# Minibinder variants against the putative HNH nuclease YajD

Target, YajD: MARKVCASAGCRNITTKRFCSQCQIKVDIRDKESAKKRAKKSAKRYDPKYQAFYKSPEWKALRERKIKQEPLCETCKDNGFIREGQDVDHVIEIKDDFSLRLDITNLRTLCRSCHVHKTVKVRKAREEKNVGRMGW

Starting binder: SSRERAKEQFILLVRIVAKRQGLTPPSEEKIDAFLSRKPGLLEKYAEGKAAPIDEAVRIAREAIEEAQQ

Co-folded model of the target and the binder:
């Protein structure tokens, strides 16, 4: 069992482990808090209500109806291009207002490229708001 | 020409609409026959911006239905 200096910055305690017992307590508290934040965020993202909705026959029928009515990517059409619609997207996401989940006026058809672009943009905007407010 | 460009756009639209309905797109020959029965249609599209998307899709569905008979 080799004795070494604690790996924590500024710590001079001698230990046989990576961190001395005092620094290990701080690391454990930090790790527990990080795991708690990840579990809380993950629980909201994986709410069974939203997963069940996307598997529901009502959603599958509505998605089919929407893509038949609007077979073109709406974003590409607005920019003067004809592009096949591949995905049906909620304008107001169901986690933001669940009452609009089956409202066809809250749906749009997108090509995969435009859908991916929108998803990245929304995620970045939420992360910026969380950093600027409370961290959630 | 602008008429030829309008025809190419109509063919593209028919292909997309048929695909999203689970149908085989009509041949270009069947699309030509459909257009010959609609005098002035391509010229209308060539002169201006495309018709509202619902109208253009409806016309494409009509072409698909006629080709299926």
């Amino acid at each position: 069992m080799a004795r070494k200096v604690c790996a924590s910055a500024g710590c001079r305690n001698i230990t046989t482990k990576r961190f001395c017992s005092q620094c290990q307590i701080k690391v454990d508290i930090r790790d527990k808090e990080s795991a708690k934040k990840r579990a809380k965020k993950s629980a909201k993202r994986y709410d069974p209500k939203y997963q069940a909705f996307y598997k529901s026959p009502e959603w599958k029928a509505l998605r089919e109806r929407k893509i038949k009515q609007e077979p073109l990517c709406e974003t590409c059409k607005d920019n003067g291009f004809i592009r096949e619609g591949q995905d049906v997207d909620h304008v107001i996401e169901i986690k933001d207002d669940f009452s609009l989940r089956l409202d066809i006026t809250n749906l749009r058809t997108l090509c995969r490229s435009c859908h991916v672009h929108k998803t990245v943009k929304v995620r970045k905007a939420r992360e910026e708001k969380n950093v600027g407010r409370m961290g959630w | 020409s602008s008429r030829e460009r309008a025809k190419e756009q109509f063919i593209l639209l028919v292909r997309i609409v048929a695909k999203r309905q689970g149908l085989t797109p009509p041949s270009e020959e069947k699309i030509d026959a459909f257009l010959s029965r609609k005098p002035g249609l391509l010229e209308k599209y060539a002169e201006g911006k495309a018709a509202p998307i619902d109208e253009a899709v409806r016309i494409a569905r009509e072409a698909i239905e006629e080709a299926q008979q």

Every structure and binding outcome here comes from computation rather than experiment.

1. R20→Y is predicted to be harmless, with no clear gain, so the starting design remains the running best. In binder helix 1, R20 lies against target I67, P71 and E84 and forms a salt bridge with E84. Tyrosine covers the same residues and hydrogen bonds to target E84 and the G85 backbone, which may make up for the lost charge pair.

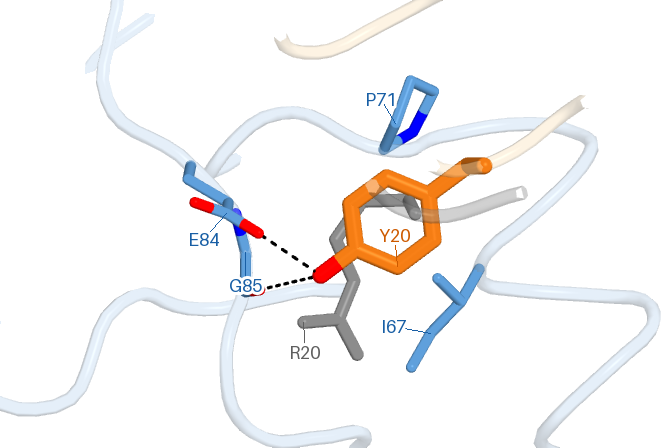
R20→Y, with the old side chain in gray, the new one in orange and target I67, P71, E84 and G85 in blue. Here and below, any dashes link polar atoms that lie close in one sampled model; a bond that most other predictions lack is treated as absent in the text.

2. I16→H/I53→H is expected to reduce affinity sharply and is dropped. In the running best, I16 in helix 1 rests on target P71, L72 and E84, while I53 in helix 4 meets target K77. The variant cannot be placed reliably on the target. Polar rings may be poor substitutes for these aliphatic side chains, but neither mutation can be blamed individually.

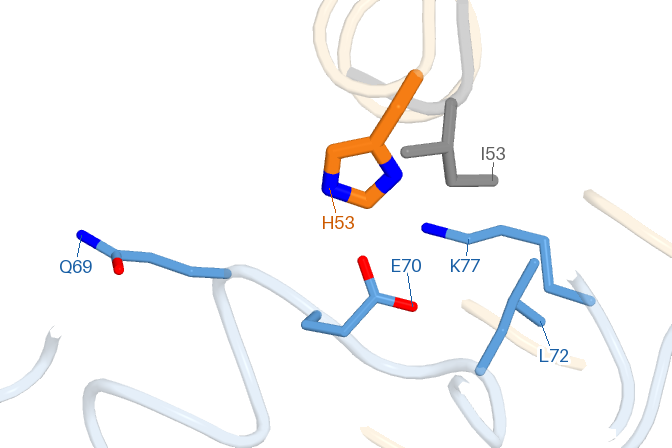
I53→H, with the variant laid onto the earlier design's pose beside target Q69, E70, L72 and K77.

3. With P52→S, the modelled interaction gets stronger, and this variant becomes the running best. Proline at this binder loop position makes no consistent target contact, and serine only grazes target K77. Hydrogen bonds appear elsewhere: binder Q9 to the target I82 backbone, binder Q21 to the target K68 backbone, and the binder A51 backbone to target K77. Removing the rigid proline may let the binder settle differently.

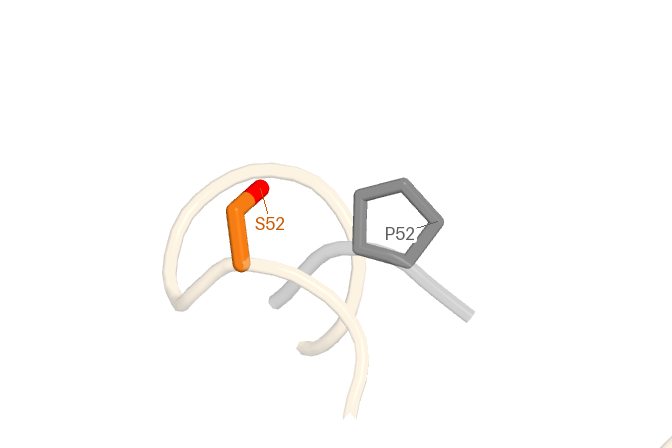
P52→S, with no target residue close enough to be drawn.

4. A50→P leaves predicted binding about the same and is not kept. The binder loop gives up alanine's faint contact with target K77. Elsewhere, binder I53 reaches target G80, binder D54 forms a salt bridge with K77, and binder R61 hydrogen bonds to the target K68 backbone. Meanwhile, binder Q9 loses its packing and hydrogen bond with target I82, and binder Q21 its bond to K68. The gains and losses plausibly cancel.

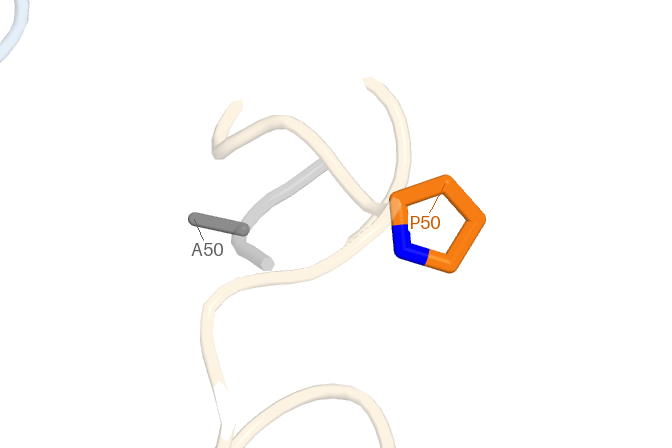
A50→P, with the old binder laid onto the new pose and no target residue near enough to draw.

5. A50→E/I53→Q is predicted to boost binding, and both mutations enter the running best. Binder I53 lay against target E70, E74 and K77; glutamine meets E70, L72 and K77 and adds a hydrogen bond to the L72 backbone. E50 in the binder loop finds no lasting partner. The contacts suggest that the glutamine amide is the useful addition, although the pairing leaves that unproven.

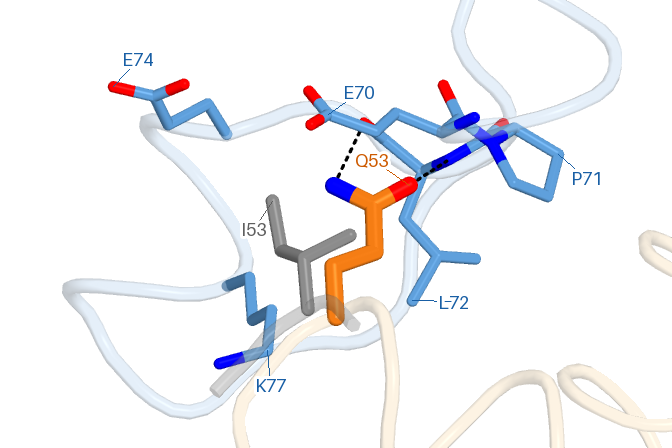
I53→Q among target E70, P71, L72, E74 and K77.

6. L12→D/A51→D has little effect on expected affinity, and the running best stands. In binder helix 1, leucine's packing against target I82 dwindles to a light touch with aspartate, and binder Q9 loses its hydrogen bond to the I82 backbone. Binder position 51 still bonds to target K77 through its own backbone, which may explain why a different side chain is tolerated there.

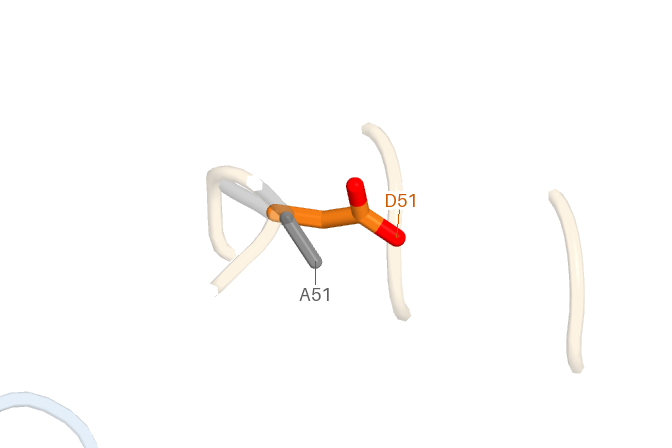
A51→D, with no target residue within drawing distance.

7. R20→M/A51→M is predicted to be very harmful and is set aside. No dependable bound arrangement emerges. Methionine could supply some of binder R20's packing, but its side chain cannot replace the salt bridge to target E84 or the hydrogen bond to the G85 backbone. Since tyrosine is tolerated, position 20 may need a hydrogen bond donor more than a charge. The loop mutation at 51 could also contribute.

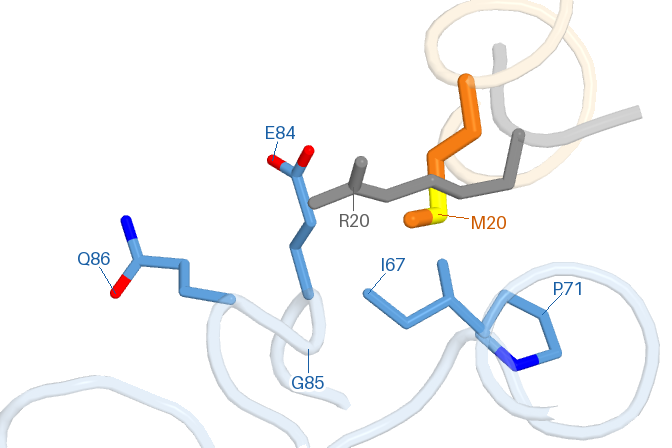
R20→M beside target I67, P71, E84, G85 and Q86.

8. E50→P is expected to enhance affinity and is carried forward. Where glutamate had no stable contact, the proline ring in the binder loop leans on target K77, and binder Q53 gains a hydrogen bond to target E74. Proline brought no benefit in variant 4, where it replaced alanine and position 53 was isoleucine. Its value therefore seems to depend on context, perhaps because a stiffer loop helps position Q53.

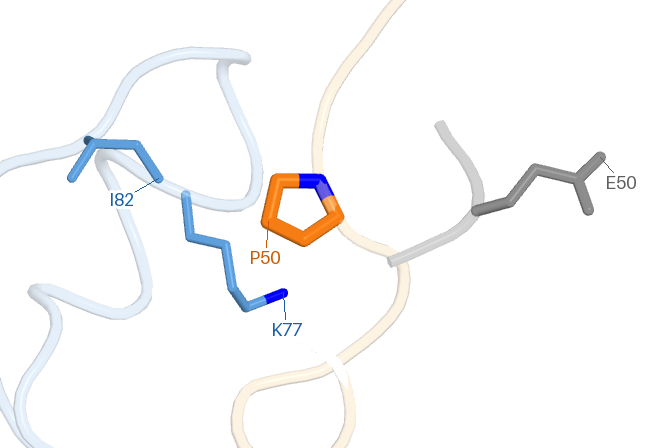
E50→P near target K77 and I82, with the old binder laid onto the new pose.

9. I16→D makes the modelled interaction much weaker and is rejected. Binder I16 sits against target P71, L72, R83 and E84, whereas the aspartate variant has no trustworthy placement. A likely reason is that a short, charged side chain gives up nonpolar contact with P71 and L72 while bringing a carboxylate close to E84. This also fits the result with histidine in variant 2.

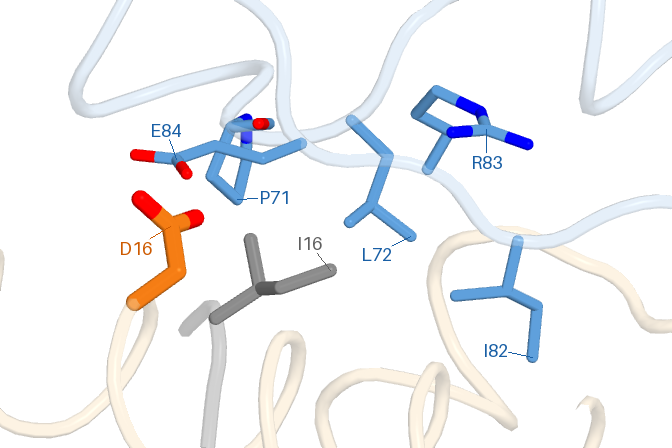
I16→D with target P71, L72, I82, R83 and E84.

10. L12→F/Q21→N is predicted to diminish binding greatly, so neither helix 1 mutation is kept. Phenylalanine still contacts target I82. Asparagine, one methylene shorter than glutamine, touches target K68 but loses the hydrogen bond to its backbone, and binder I16 parts from target R83. Extra bulk at 12 or shorter reach at 21 could be responsible, though variant 4 lost the same hydrogen bond at no net cost.

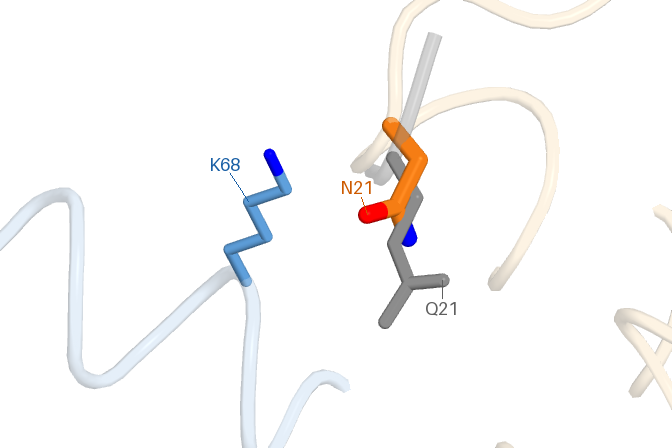
Q21→N next to target K68.

11. For K49→R, predicted binding is essentially unchanged, and lysine stays. K49 in the binder loop has no regular target partner, while arginine reaches target D78 and G80 and hydrogen bonds to the D78 backbone. The contacts do not explain why these additions bring no benefit.

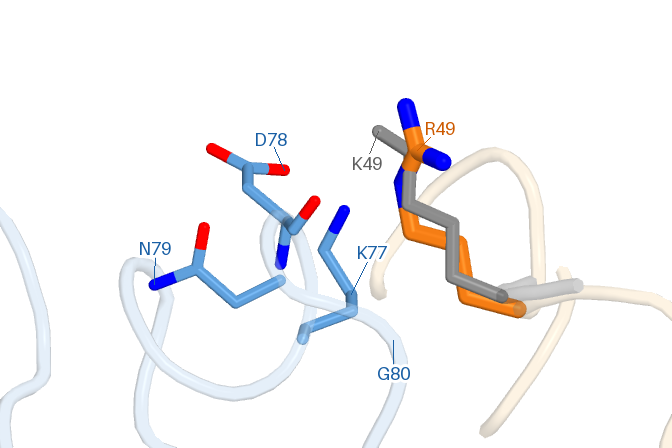
K49→R alongside target K77, D78, N79 and G80.

12. V17→A/Q21→A is expected to reduce affinity substantially and is discarded. In binder helix 1, V17 only brushes target P71, and Q21 hydrogen bonds to the target K68 backbone. With both shortened, the binder's position becomes uncertain. Alanine cannot make that side-chain bond, and valine may also support the binder's own fold, but the two effects cannot be separated here.

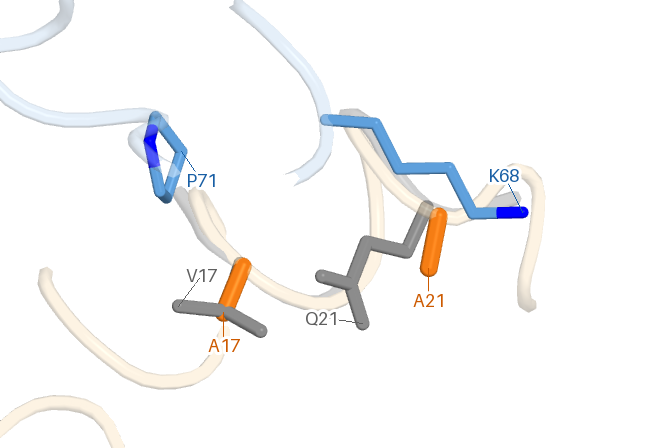
V17→A/Q21→A with target K68 and P71.

13. L12→I is predicted to be harmless but no improvement, and the running best keeps leucine. The branched isomer makes only marginal contact with target I82, much as aspartate did in variant 6. Close packing from binder position 12 therefore appears to contribute little.

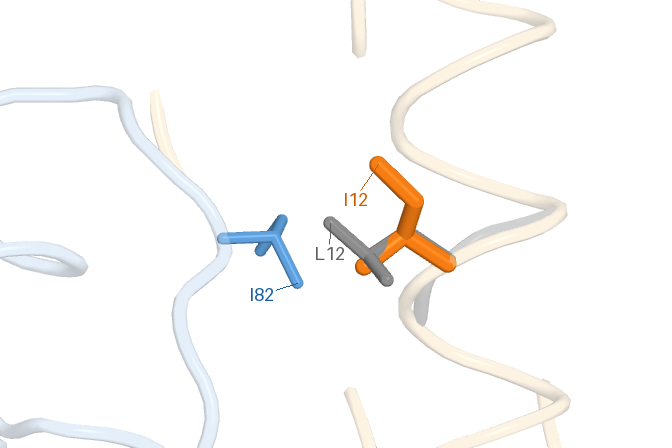
L12→I beside target I82.

14. Under L12→F/Q53→V, the modelled interaction gets far weaker, and the running best is retained. The variant yields no credible bound structure. Valine lacks the reach and the amide with which binder Q53 hydrogen bonds to target E74 and the L72 backbone, a plausible cause. However, F12 is also present in variant 10, so its bulk could account for some or all of both losses.

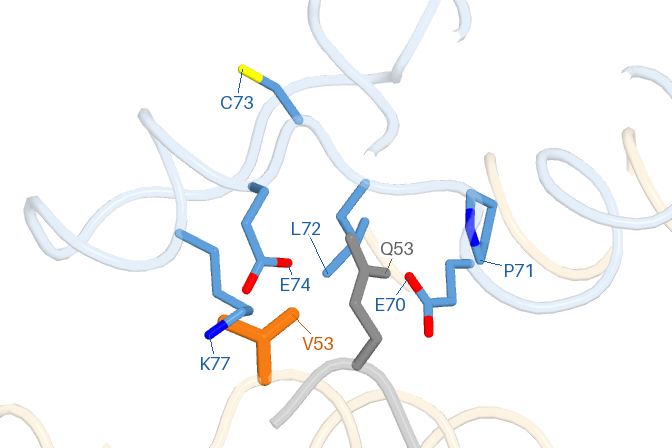
Q53→V, with the variant laid onto the earlier design's pose near target E70, P71, L72, C73, E74 and K77.

15. K19→R is neutral for expected affinity and is not adopted. From binder helix 1, either side chain forms a salt bridge with target E84. Arginine loses lysine's packing against that residue, and binder I16 loses contact with target R83. Those packing contacts seem dispensable, at least while the charge pair remains.

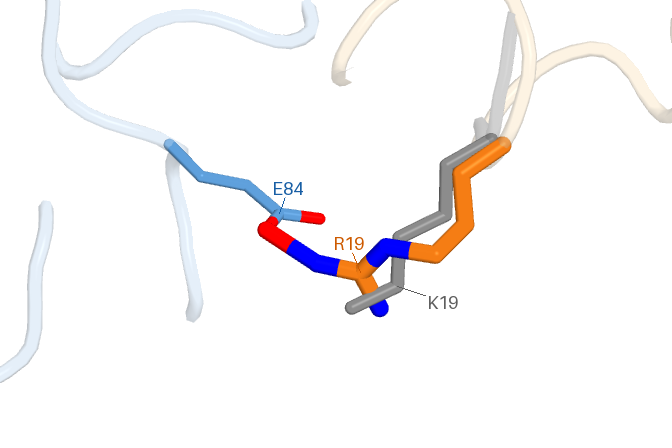
K19→R next to target E84.

16. Q9→F is predicted to be strongly harmful, so glutamine remains. In binder helix 1, Q9 both rests against target I82 and hydrogen bonds to its backbone; phenylalanine keeps only the packing. The missing bond is an incomplete explanation, because variants 4 and 6 lose it with little consequence. The large ring may fit poorly, or may cover a polar backbone group without offering it a partner.

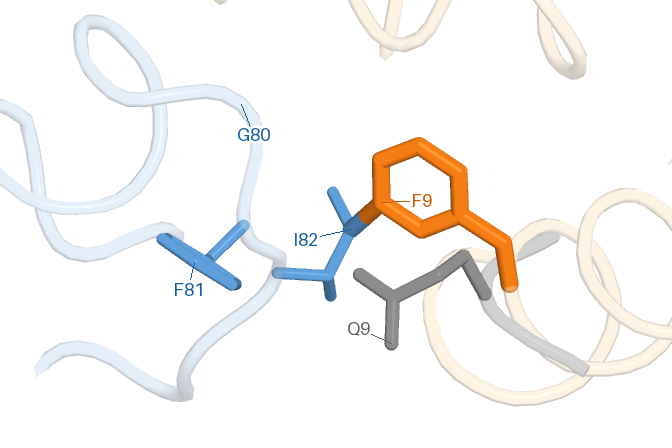
Q9→F with target G80, F81 and I82.

17. With L12→P, the modelled interaction holds about level, and the mutation is not carried forward. Contact with target I82 becomes slight, again suggesting that binder position 12 adds little. Proline usually destabilizes a helix, so this result is weak evidence that helix 1 would accept it in a real protein.

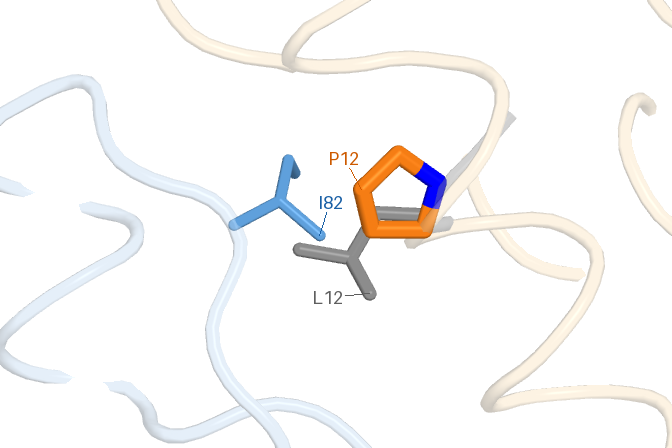
L12→P beside target I82.

The overall best is variant 8, which carries A50→P/P52→S/I53→Q relative to the start. It is predicted to bind far better than the starting design, and its interface is modelled with confidence.

Final binder: SSRERAKEQFILLVRIVAKRQGLTPPSEEKIDAFLSRKPGLLEKYAEGKPASQDEAVRIAREAIEEAQQ

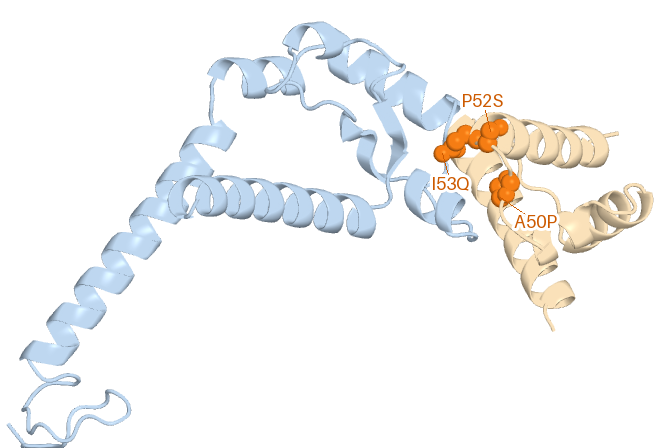
The whole final complex, with the target in pale blue, the binder in pale orange and the side chains of A50→P/P52→S/I53→Q as orange spheres.

Against YajD, the predictions favor a nonpolar center surrounded by side chains that bond to the target's backbone and acidic residues. Binder I16 covers target P71 and L72 and is best kept aliphatic. Binder L13 and V57 share that patch, though neither is varied here. Around target E84, the predictions accept lysine or arginine at binder position 19 and a large hydrogen bond donor, arginine or tyrosine, at 20.

Glutamine is favored at binder positions 9, 21 and 53, where it reaches the backbones of target I82, K68 and L72 respectively, with Q53 also bonding to target E74. The evidence for 21 and 53 comes from paired mutations. In the binder loop beside target K77, serine is preferred to proline at 52, and proline is preferred to glutamate at 50 when Q53 is present. Binder position 12 tolerates varied side chains of small to medium size, and arginine at 49 brings no predicted gain.

The clearest things to avoid in the binder are aspartate at 16 and phenylalanine at 9, each predicted to diminish binding greatly by itself. Histidine at 16 or 53, methionine at 20 or 51, phenylalanine at 12, and shorter side chains at 17, 21 or 53 also deserve caution, although the predictions disfavor them only in combination.